Our target is a KTSC domain-containing protein from Enterobacterales: MEKYQNRGGNSGIVAFTTTEDSITVKFKDGWHYIYNSIRPGVTDVDHMIAMAKAGSGLHGYINRKIRNNHFHKFR

Our starting binder is a nanobody, numbered sequentially along its chain: DVQLQESGGGSVQAGGSLTLSCTASGLIYGAYMFGWYRQAPGKERELIATIFVDGYEYYKDSVQGRFIITRDNTGDNTKSTVTLQMNRLKPEDTAVYYCNTSDVETGDRTWGQGTRVTVSS

Predicted starting complex, target first:
């Protein structure tokens, strides 16, 4: 996985992995969340990939816009 | 290296059944997931079913209740077989069917070469 830079310093996200159309996000507690074109959809996934690579804004976007609209989660 | 081999495609009349198989080698238990995709002529490839190692199953609405994905592991991490039982087939199910797995750590995807399913009315 790629390390999330956490430029704001307060995110619970530690790492992520991207494909052309999905992102998997790993949190400090060991949970992984998969986001893809089915849930939450292509537009949101594109935004999340950009924020993940920038190292900023991803956790806030999930909390405000995505909420529980993940495809699947696992630990 | 992960390798995928698909089988079980063919022609069937509407209302019939087919079973597709996908054998994965070099695969490790854990965070791996397997998907079945299909691509009809002139359309984009679409995900129709997924099975995770924790047993979670996803089905696209158009196949829910007709298609069943199952996974059988051989007891070591060198092979897995994933099946798609397709029941009550419709002409709209005509497509090339692909199995796929993804590496959670790298994002790398492995695709099978596809198996053709033709459903005649």
């Amino acid at each position: 996985m790629e390390k999330y830079q956490n430029r704001g310093g307060n995110s619970g996200i530690v790492a992520f992995t991207t494909t052309e159309d999905s992102i998997t996000v790993k949190f400090k507690d060991g949970w992984h969340y998969i986001y893809n074109s089915i849930r939450p959809g292509v537009t949101d996934v594109d935004h999340m990939i950009a924020m993940a690579k920038a190292g900023s804004g991803l956790h806030g976007y999930i909390n405000r816009k995505i909420r529980n609209n993940h495809f699947h989660k696992f630990r | 290296d992960v390798q995928l081999q698909e089988s079980g495609g063919g022609s069937v009349q509407a209302g019939g059944s087919l079973t597709l198989s996908c054998t994965a080698s070099g695969l490790i238990y854990g965070a791996y997931m397997f998907g079945w995709y299909r691509q009809a002529p002139g359309k984009e490839r679409e995900l129709i079913a997924t099975i995770f190692v924790d047993g979670y199953e996803y089905y696209k609405d158009s196949v829910q209740g007709r298609f069943i994905i199952t996974r059988d592991n051989t007891g070591d991490n060198t092979k897995s077989t994933v099946t798609l039982q397709m029941n009550r087939l419709k002409p709209e199910d005509t497509a090339v069917y692909y199995c796929n797995t993804s590496d959670v750590e790298t994002g790398d995807r492995t695709w099978g070469q596809g198996t053709r399913v033709t459903v005649s009315s």

None of these binders has been made or tested, so every structure and every effect on binding is a computed prediction.

Round one is Y56G, in the binder's CDR2 loop. Against the starting design, this variant roughly ties on predicted affinity. The start has no reliable placement on the target, so we cannot say what Tyr56 does there, and the glycine that replaces it only grazes the target's His72. The start remains the template, our name for the best design so far, on which each new mutation is made.

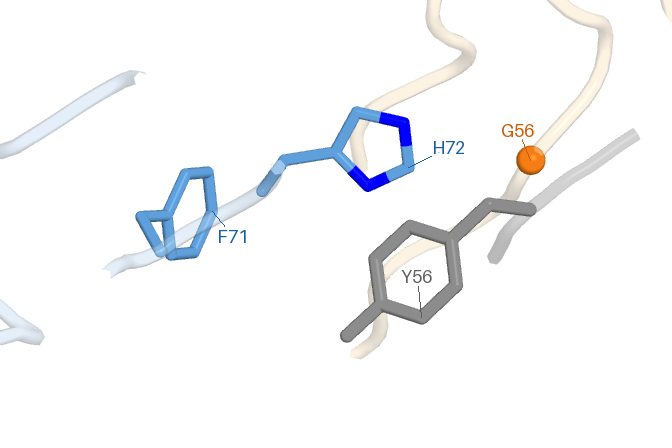
Y56G beside target Phe71 and His72, with the old side chain in gray, the new one in orange and the target's residues in blue. Throughout, dashed lines are the polar contacts of just the one model drawn; only those that persist from model to model count as bonds in the text.

In round two we introduce Y58H, also in CDR2, and what we get is an improvement in predicted binding. The binder now takes up a definite position, with His58 resting against the target's Phe71. The smaller, more polar ring may fit this spot better, though we have no dependable view of the tyrosine for comparison. His58 goes into the template.

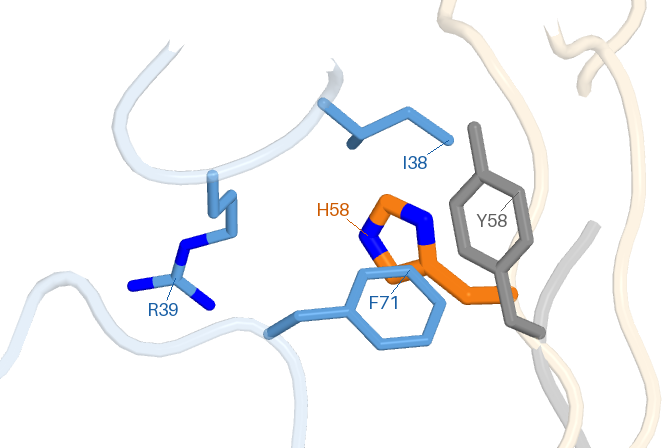
Y58H with target Ile38, Arg39 and Phe71.

Following F52Y, the CDR2 mutation of round three, the binder is expected to hold the target far less tightly. In the template, Phe52 nestles against the target's Ile34, His72 and Phe74, whereas the variant cannot be placed with confidence. Tyrosine adds only a hydroxyl, which suggests that this largely nonpolar patch has either no room or no partner for one.

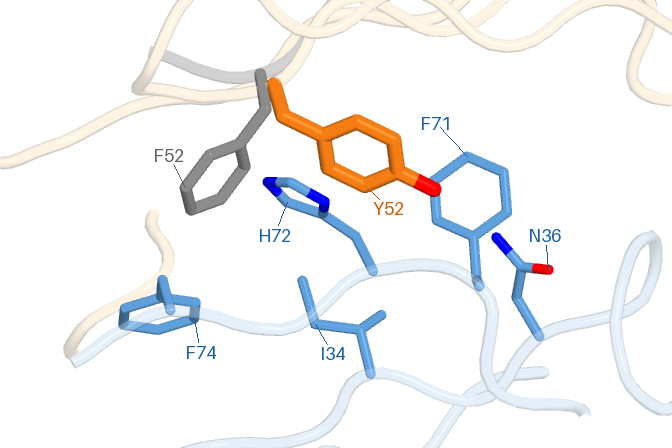
F52Y laid onto the template's pose, among target Ile34, Asn36, Phe71, His72 and Phe74.

Round four moves along CDR2 to D54E. Against the template, it loses heavily on predicted affinity. The binder's Asp54 makes a hydrogen bond to the target's His72, and with glutamate no clear binding arrangement emerges. The charge is the same, so the likely trouble is reach: an extra methylene could carry the carboxylate past its partner.

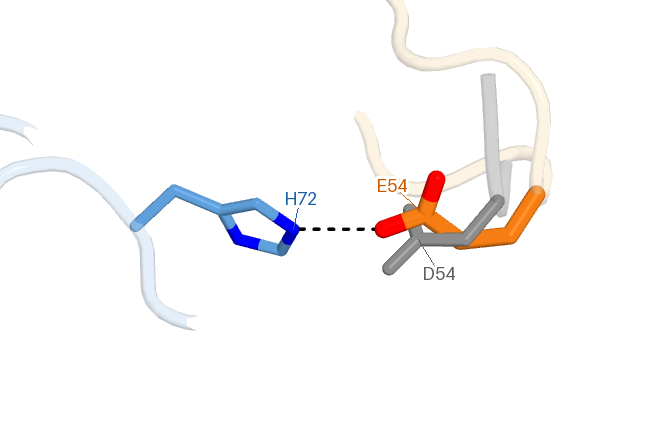
D54E next to target His72.

Introduce F52M in CDR2 for round five, and you get a steep decline in modelled binding. The phenylalanine's packing against target Ile34, His72 and Phe74 gives way to an uncertain placement. Methionine is hydrophobic too, but it is a flexible chain, so this patch seems to care about a flat, rigid shape as well as greasiness.

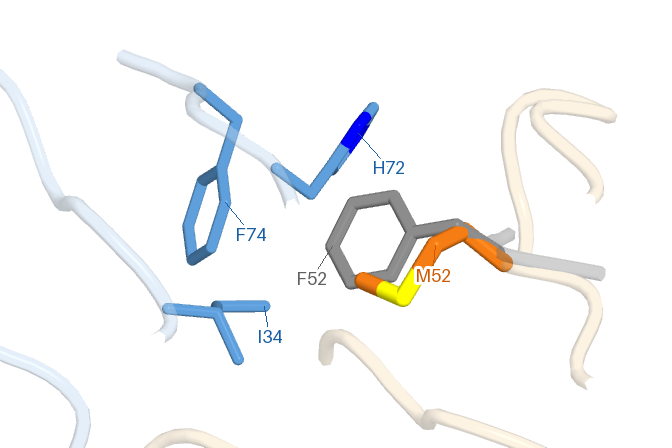
F52M with target Ile34, His72 and Phe74.

Round six takes us to CDR3. Following R109H, the binder is predicted to bind much less tightly. Its Arg109 lies against the target's Thr19 and forms salt bridges with target Glu20 and Asp21, while the histidine variant finds no settled position. Histidine is shorter and mostly uncharged at neutral pH, which probably makes it a poor partner for this acidic loop.

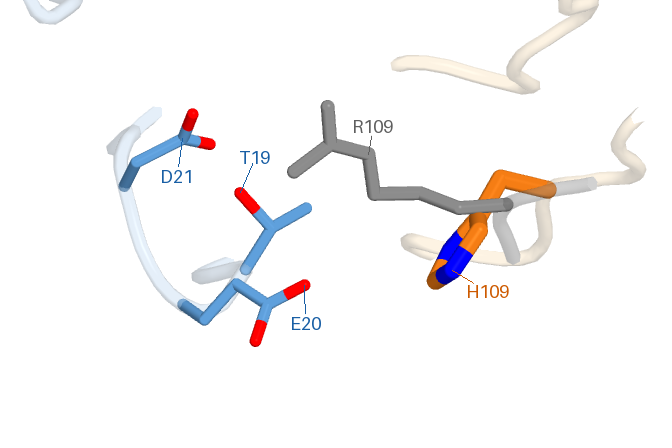
R109H with target Thr19, Glu20 and Asp21.

Round seven is G107I, again in CDR3, and it falls far behind the template on computed affinity. The binder's Gly107 just brushes the target strand at Thr17, Thr18 and Thr19. With isoleucine there, the docking is in doubt. A light contact can look like room to grow, but glycine may be what lets the loop pass so close, or bend as it needs to.

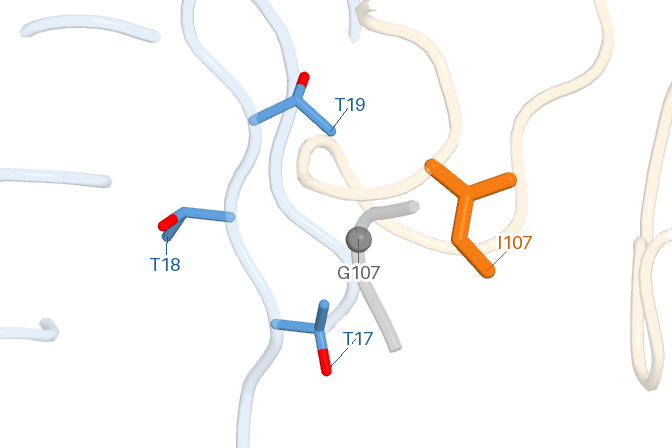
G107I overlaid on the template's pose, beside target Thr17, Thr18 and Thr19.

Put Y56N into CDR2 in round eight, and the result is a large drop in predicted binding. The binder's Tyr56 now leans on target Phe71 and His72, and the asparagine variant has no trustworthy placement. Remember that glycine here made little difference, but that was in a design with no defined interface to lose. Once His58 is present, the large ring appears to matter.

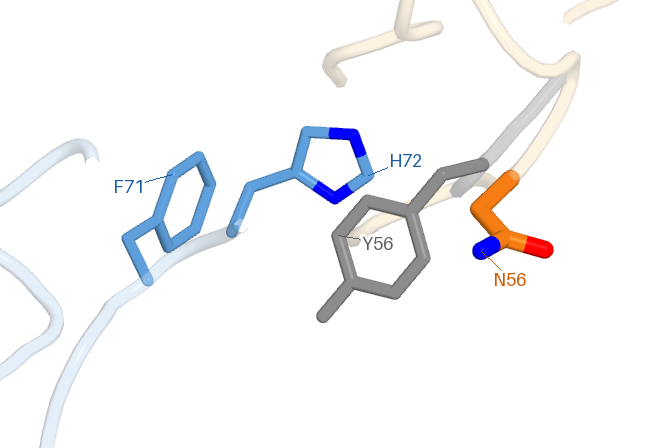
Y56N with target Phe71 and His72.

With V104S in CDR3, round nine's binder is expected to grip the target far more weakly. Its Val104 makes a backbone hydrogen bond to target Thr24 and presses its side chain against target Ile34 and Phe74. With serine, the complex is poorly defined. Serine could offer the same backbone bond, so the loss of valine's nonpolar bulk is the likelier cause.

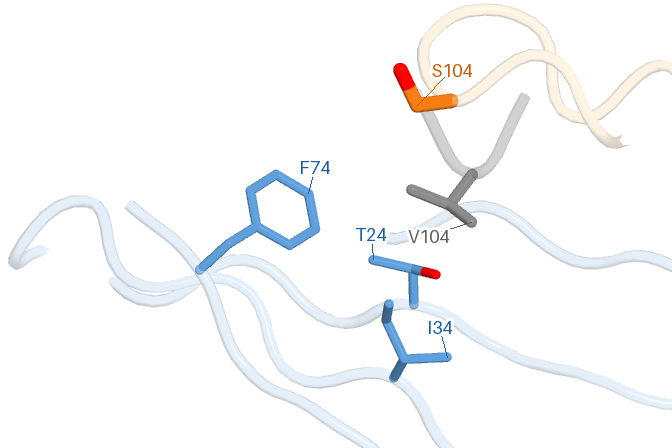
V104S laid onto the template's pose, with target Thr24, Ile34 and Phe74.

Round ten is D54N, in CDR2. Against the template, it loses by a wide margin on modelled affinity. The binder's Asp54 hydrogen bonds to target His72, and although asparagine is nearly the same size, the variant has no convincing fit. Taken with the glutamate result, this suggests that the position needs both the negative charge and the short reach.

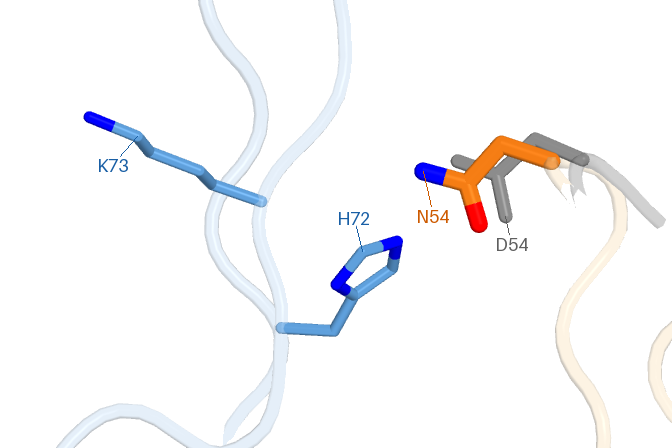
D54N overlaid on the template's pose, near target His72 and Lys73.

In round eleven we introduce E105R, a charge reversal in CDR3, and get a large improvement in predicted binding. The binder's Glu105 makes a backbone hydrogen bond to target Thr17. Arginine keeps that bond and also lies against target His32 and Phe74. Elsewhere, the binder's Met33 gains contact with target Ile34, and its Val104 with target Thr24. Arginine's long chain and flat tip suit aromatic neighbours, and it may help the whole binder sit more snugly. Arg105 joins His58 in the template.

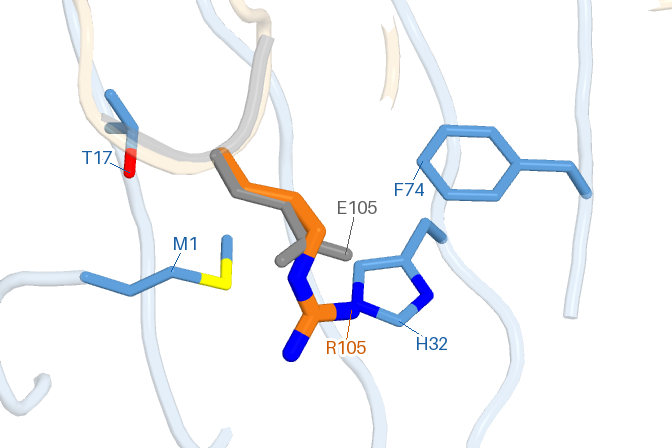
E105R with target Met1, Thr17, His32 and Phe74.

Following G107H in CDR3, our round twelve binder is predicted to attach far less tightly than the new template. Glycine skims target Thr17, Thr18 and Thr19, while histidine leaves the binder's position unresolved. A polar ring fares as badly as isoleucine did, which points toward size or backbone shape as the problem.

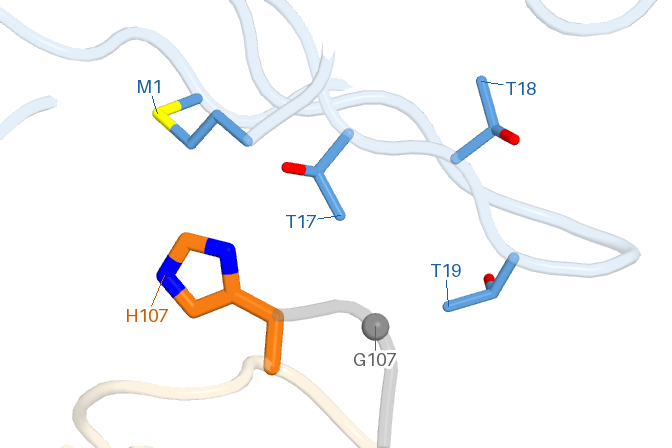
G107H laid onto the template's pose, with target Met1, Thr17, Thr18 and Thr19.

Round thirteen, G107L at the same position, loses badly to the template on predicted affinity. Glycine's light touch on the target strand from Thr17 to Thr19 is again replaced by an unreliable docking. Leucine branches farther from the backbone than isoleucine does, so the branch point does not seem to be the issue.

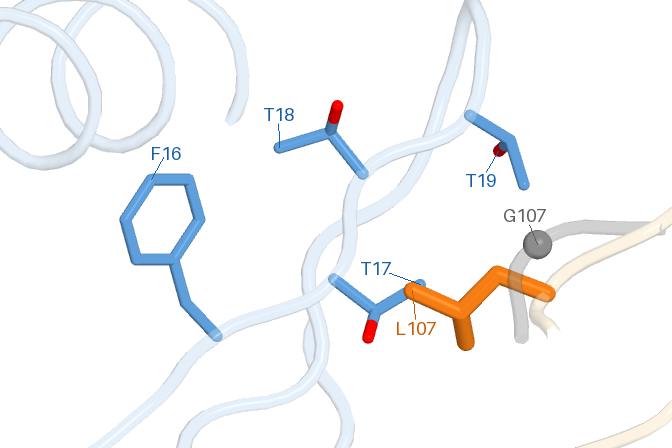
G107L overlaid on the template's pose, along target Phe16, Thr17, Thr18 and Thr19.

Bring in D54H in CDR2 for round fourteen, and you see a sharp decline in computed binding. In this template, Asp54 both hydrogen bonds to target His72 and rests against it. The histidine variant has no clear placement. It is bulkier and lacks the negative charge, which fits our reading that a short carboxylate suits this spot.

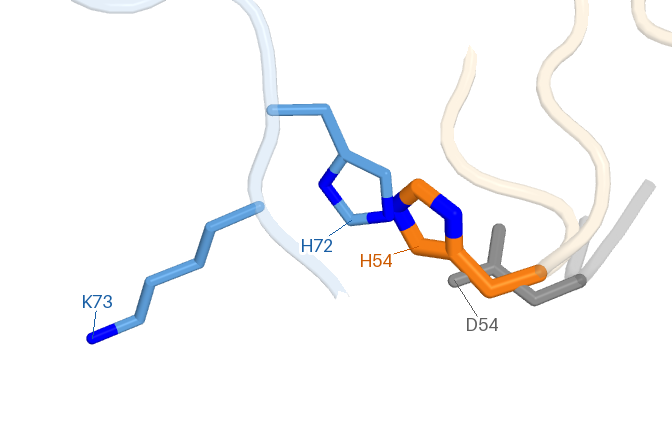
D54H laid onto the template's pose, near target His72 and Lys73.

After R105N in CDR3, round fifteen's binder is expected to bind much more loosely. Its Arg105 has the backbone bond to target Thr17 and the packing against target His32 and Phe74, while the asparagine variant cannot be positioned reliably. A short, polar amide may have too little nonpolar surface to offer those rings.

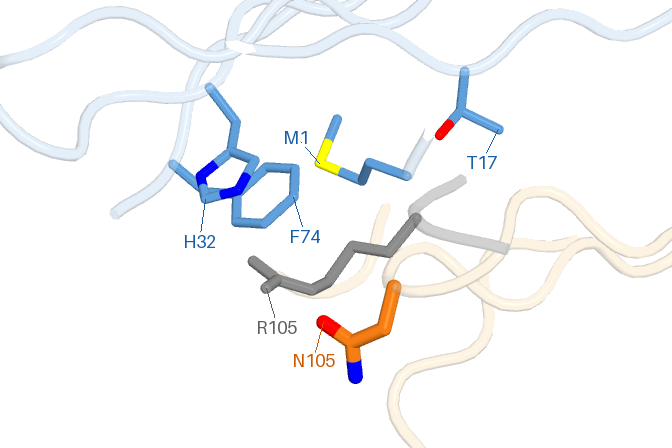
R105N overlaid on the template's pose, with target Met1, Thr17, His32 and Phe74.

Round sixteen is T50S, in CDR2. Against the template, it wins on predicted affinity. Threonine and serine both sit against target Phe71, and the new contact appears elsewhere, between the binder's framework residue Leu47 and target Asn36. Removing a methyl group may let this face of the binder settle closer. We carry Ser50 forward with His58 and Arg105.

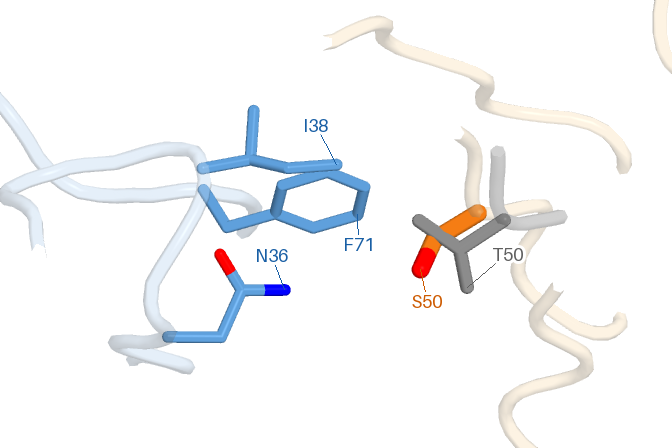
T50S with target Asn36, Ile38 and Phe71.

Introduce F52L in CDR2 for round seventeen, and what you get is a large decline in predicted binding. Leucine still reaches target Ile34 and His72, but it misses Phe74, which phenylalanine touches. The binder's Met33 also loses its packing with target Ile34, and its Val104 with target Thr24. Together with tyrosine and methionine, this suggests that the plain phenyl ring both fills the patch and helps seat its neighbours.

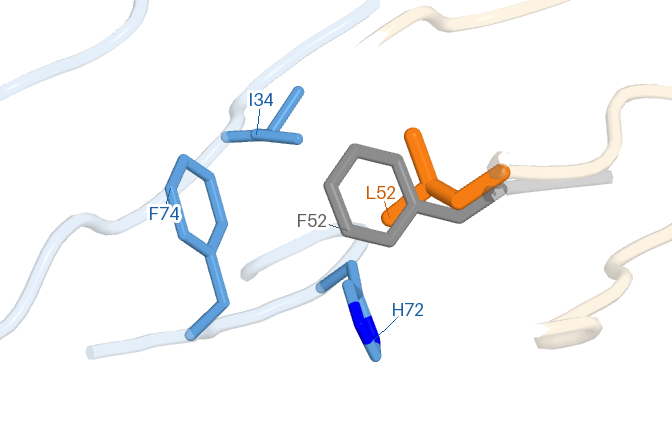
F52L with target Ile34, His72 and Phe74.

Following R105T in CDR3, round eighteen's binder is predicted to bind about as tightly as the template. In the current template, Arg105 keeps its backbone bond to target Thr17, but it no longer shows the aromatic packing and sits near the like-charged target Lys26. Threonine keeps the bond and touches target Phe74. So a positive charge seems unnecessary here. Threonine's methyl may supply packing that asparagine and glutamate do not, though the contacts don't fully explain why arginine does as well. The template keeps Arg105.

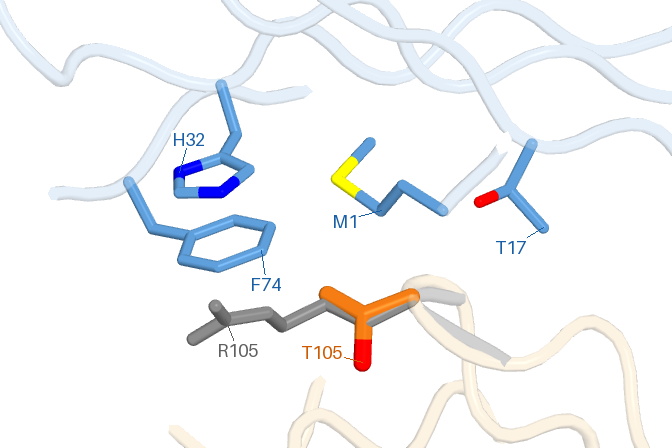
R105T with target Met1, Thr17, His32 and Phe74.

The best design overall is therefore T50S+Y58H+E105R, which has a confidently modelled interface and is predicted to bind far better than the start. Here is its sequence: DVQLQESGGGSVQAGGSLTLSCTASGLIYGAYMFGWYRQAPGKERELIASIFVDGYEHYKDSVQGRFIITRDNTGDNTKSTVTLQMNRLKPEDTAVYYCNTSDVRTGDRTWGQGTRVTVSS

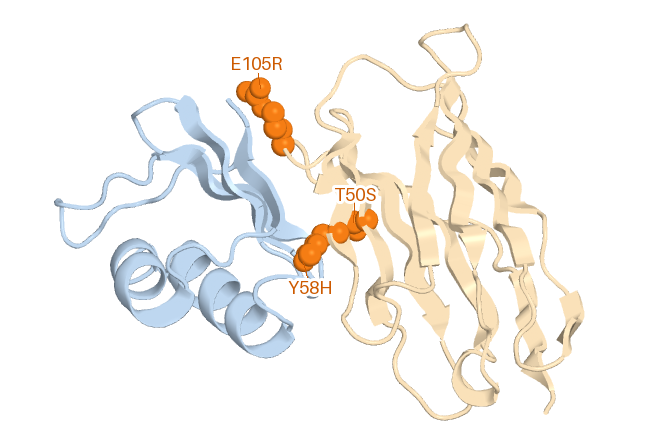
The whole final complex, with the target in pale blue, the binder in pale orange and the side chains of T50S+Y58H+E105R as orange spheres.

So what does this target want from a binder? The predictions favor, above all, well-fitted packing over the target's Ile34, Phe71, His72 and Phe74. On the binder, that means phenylalanine at 52, a compact nonpolar valine at 104, and tyrosine at 56, which in the final design also hydrogen bonds to the backbone of target Phe71. Around that same target ring, they prefer a small serine at binder position 50 and histidine at 58, which also reaches target Ile38 and Arg39. The binder's Ala31, Met33 and Leu47 add to the packing, but we have not varied them.

For the polar contacts, the predictions favor a short acid at binder position 54, facing target His72, and a long, positive arginine at 109, facing target Asp21, where the binder's Tyr37 also makes a hydrogen bond. CDR3 makes backbone hydrogen bonds to target Thr17 and Thr24, and it does best with glycine at 107 and either arginine or threonine at 105.

What they advise against in the binder is bulk at 107, glutamate or asparagine at 105, histidine at 109, and small polar replacements at 56 or 104. They also warn us about swaps that look conservative: at Phe52 and Asp54, even the closest chemical relatives carry a large predicted cost in binding.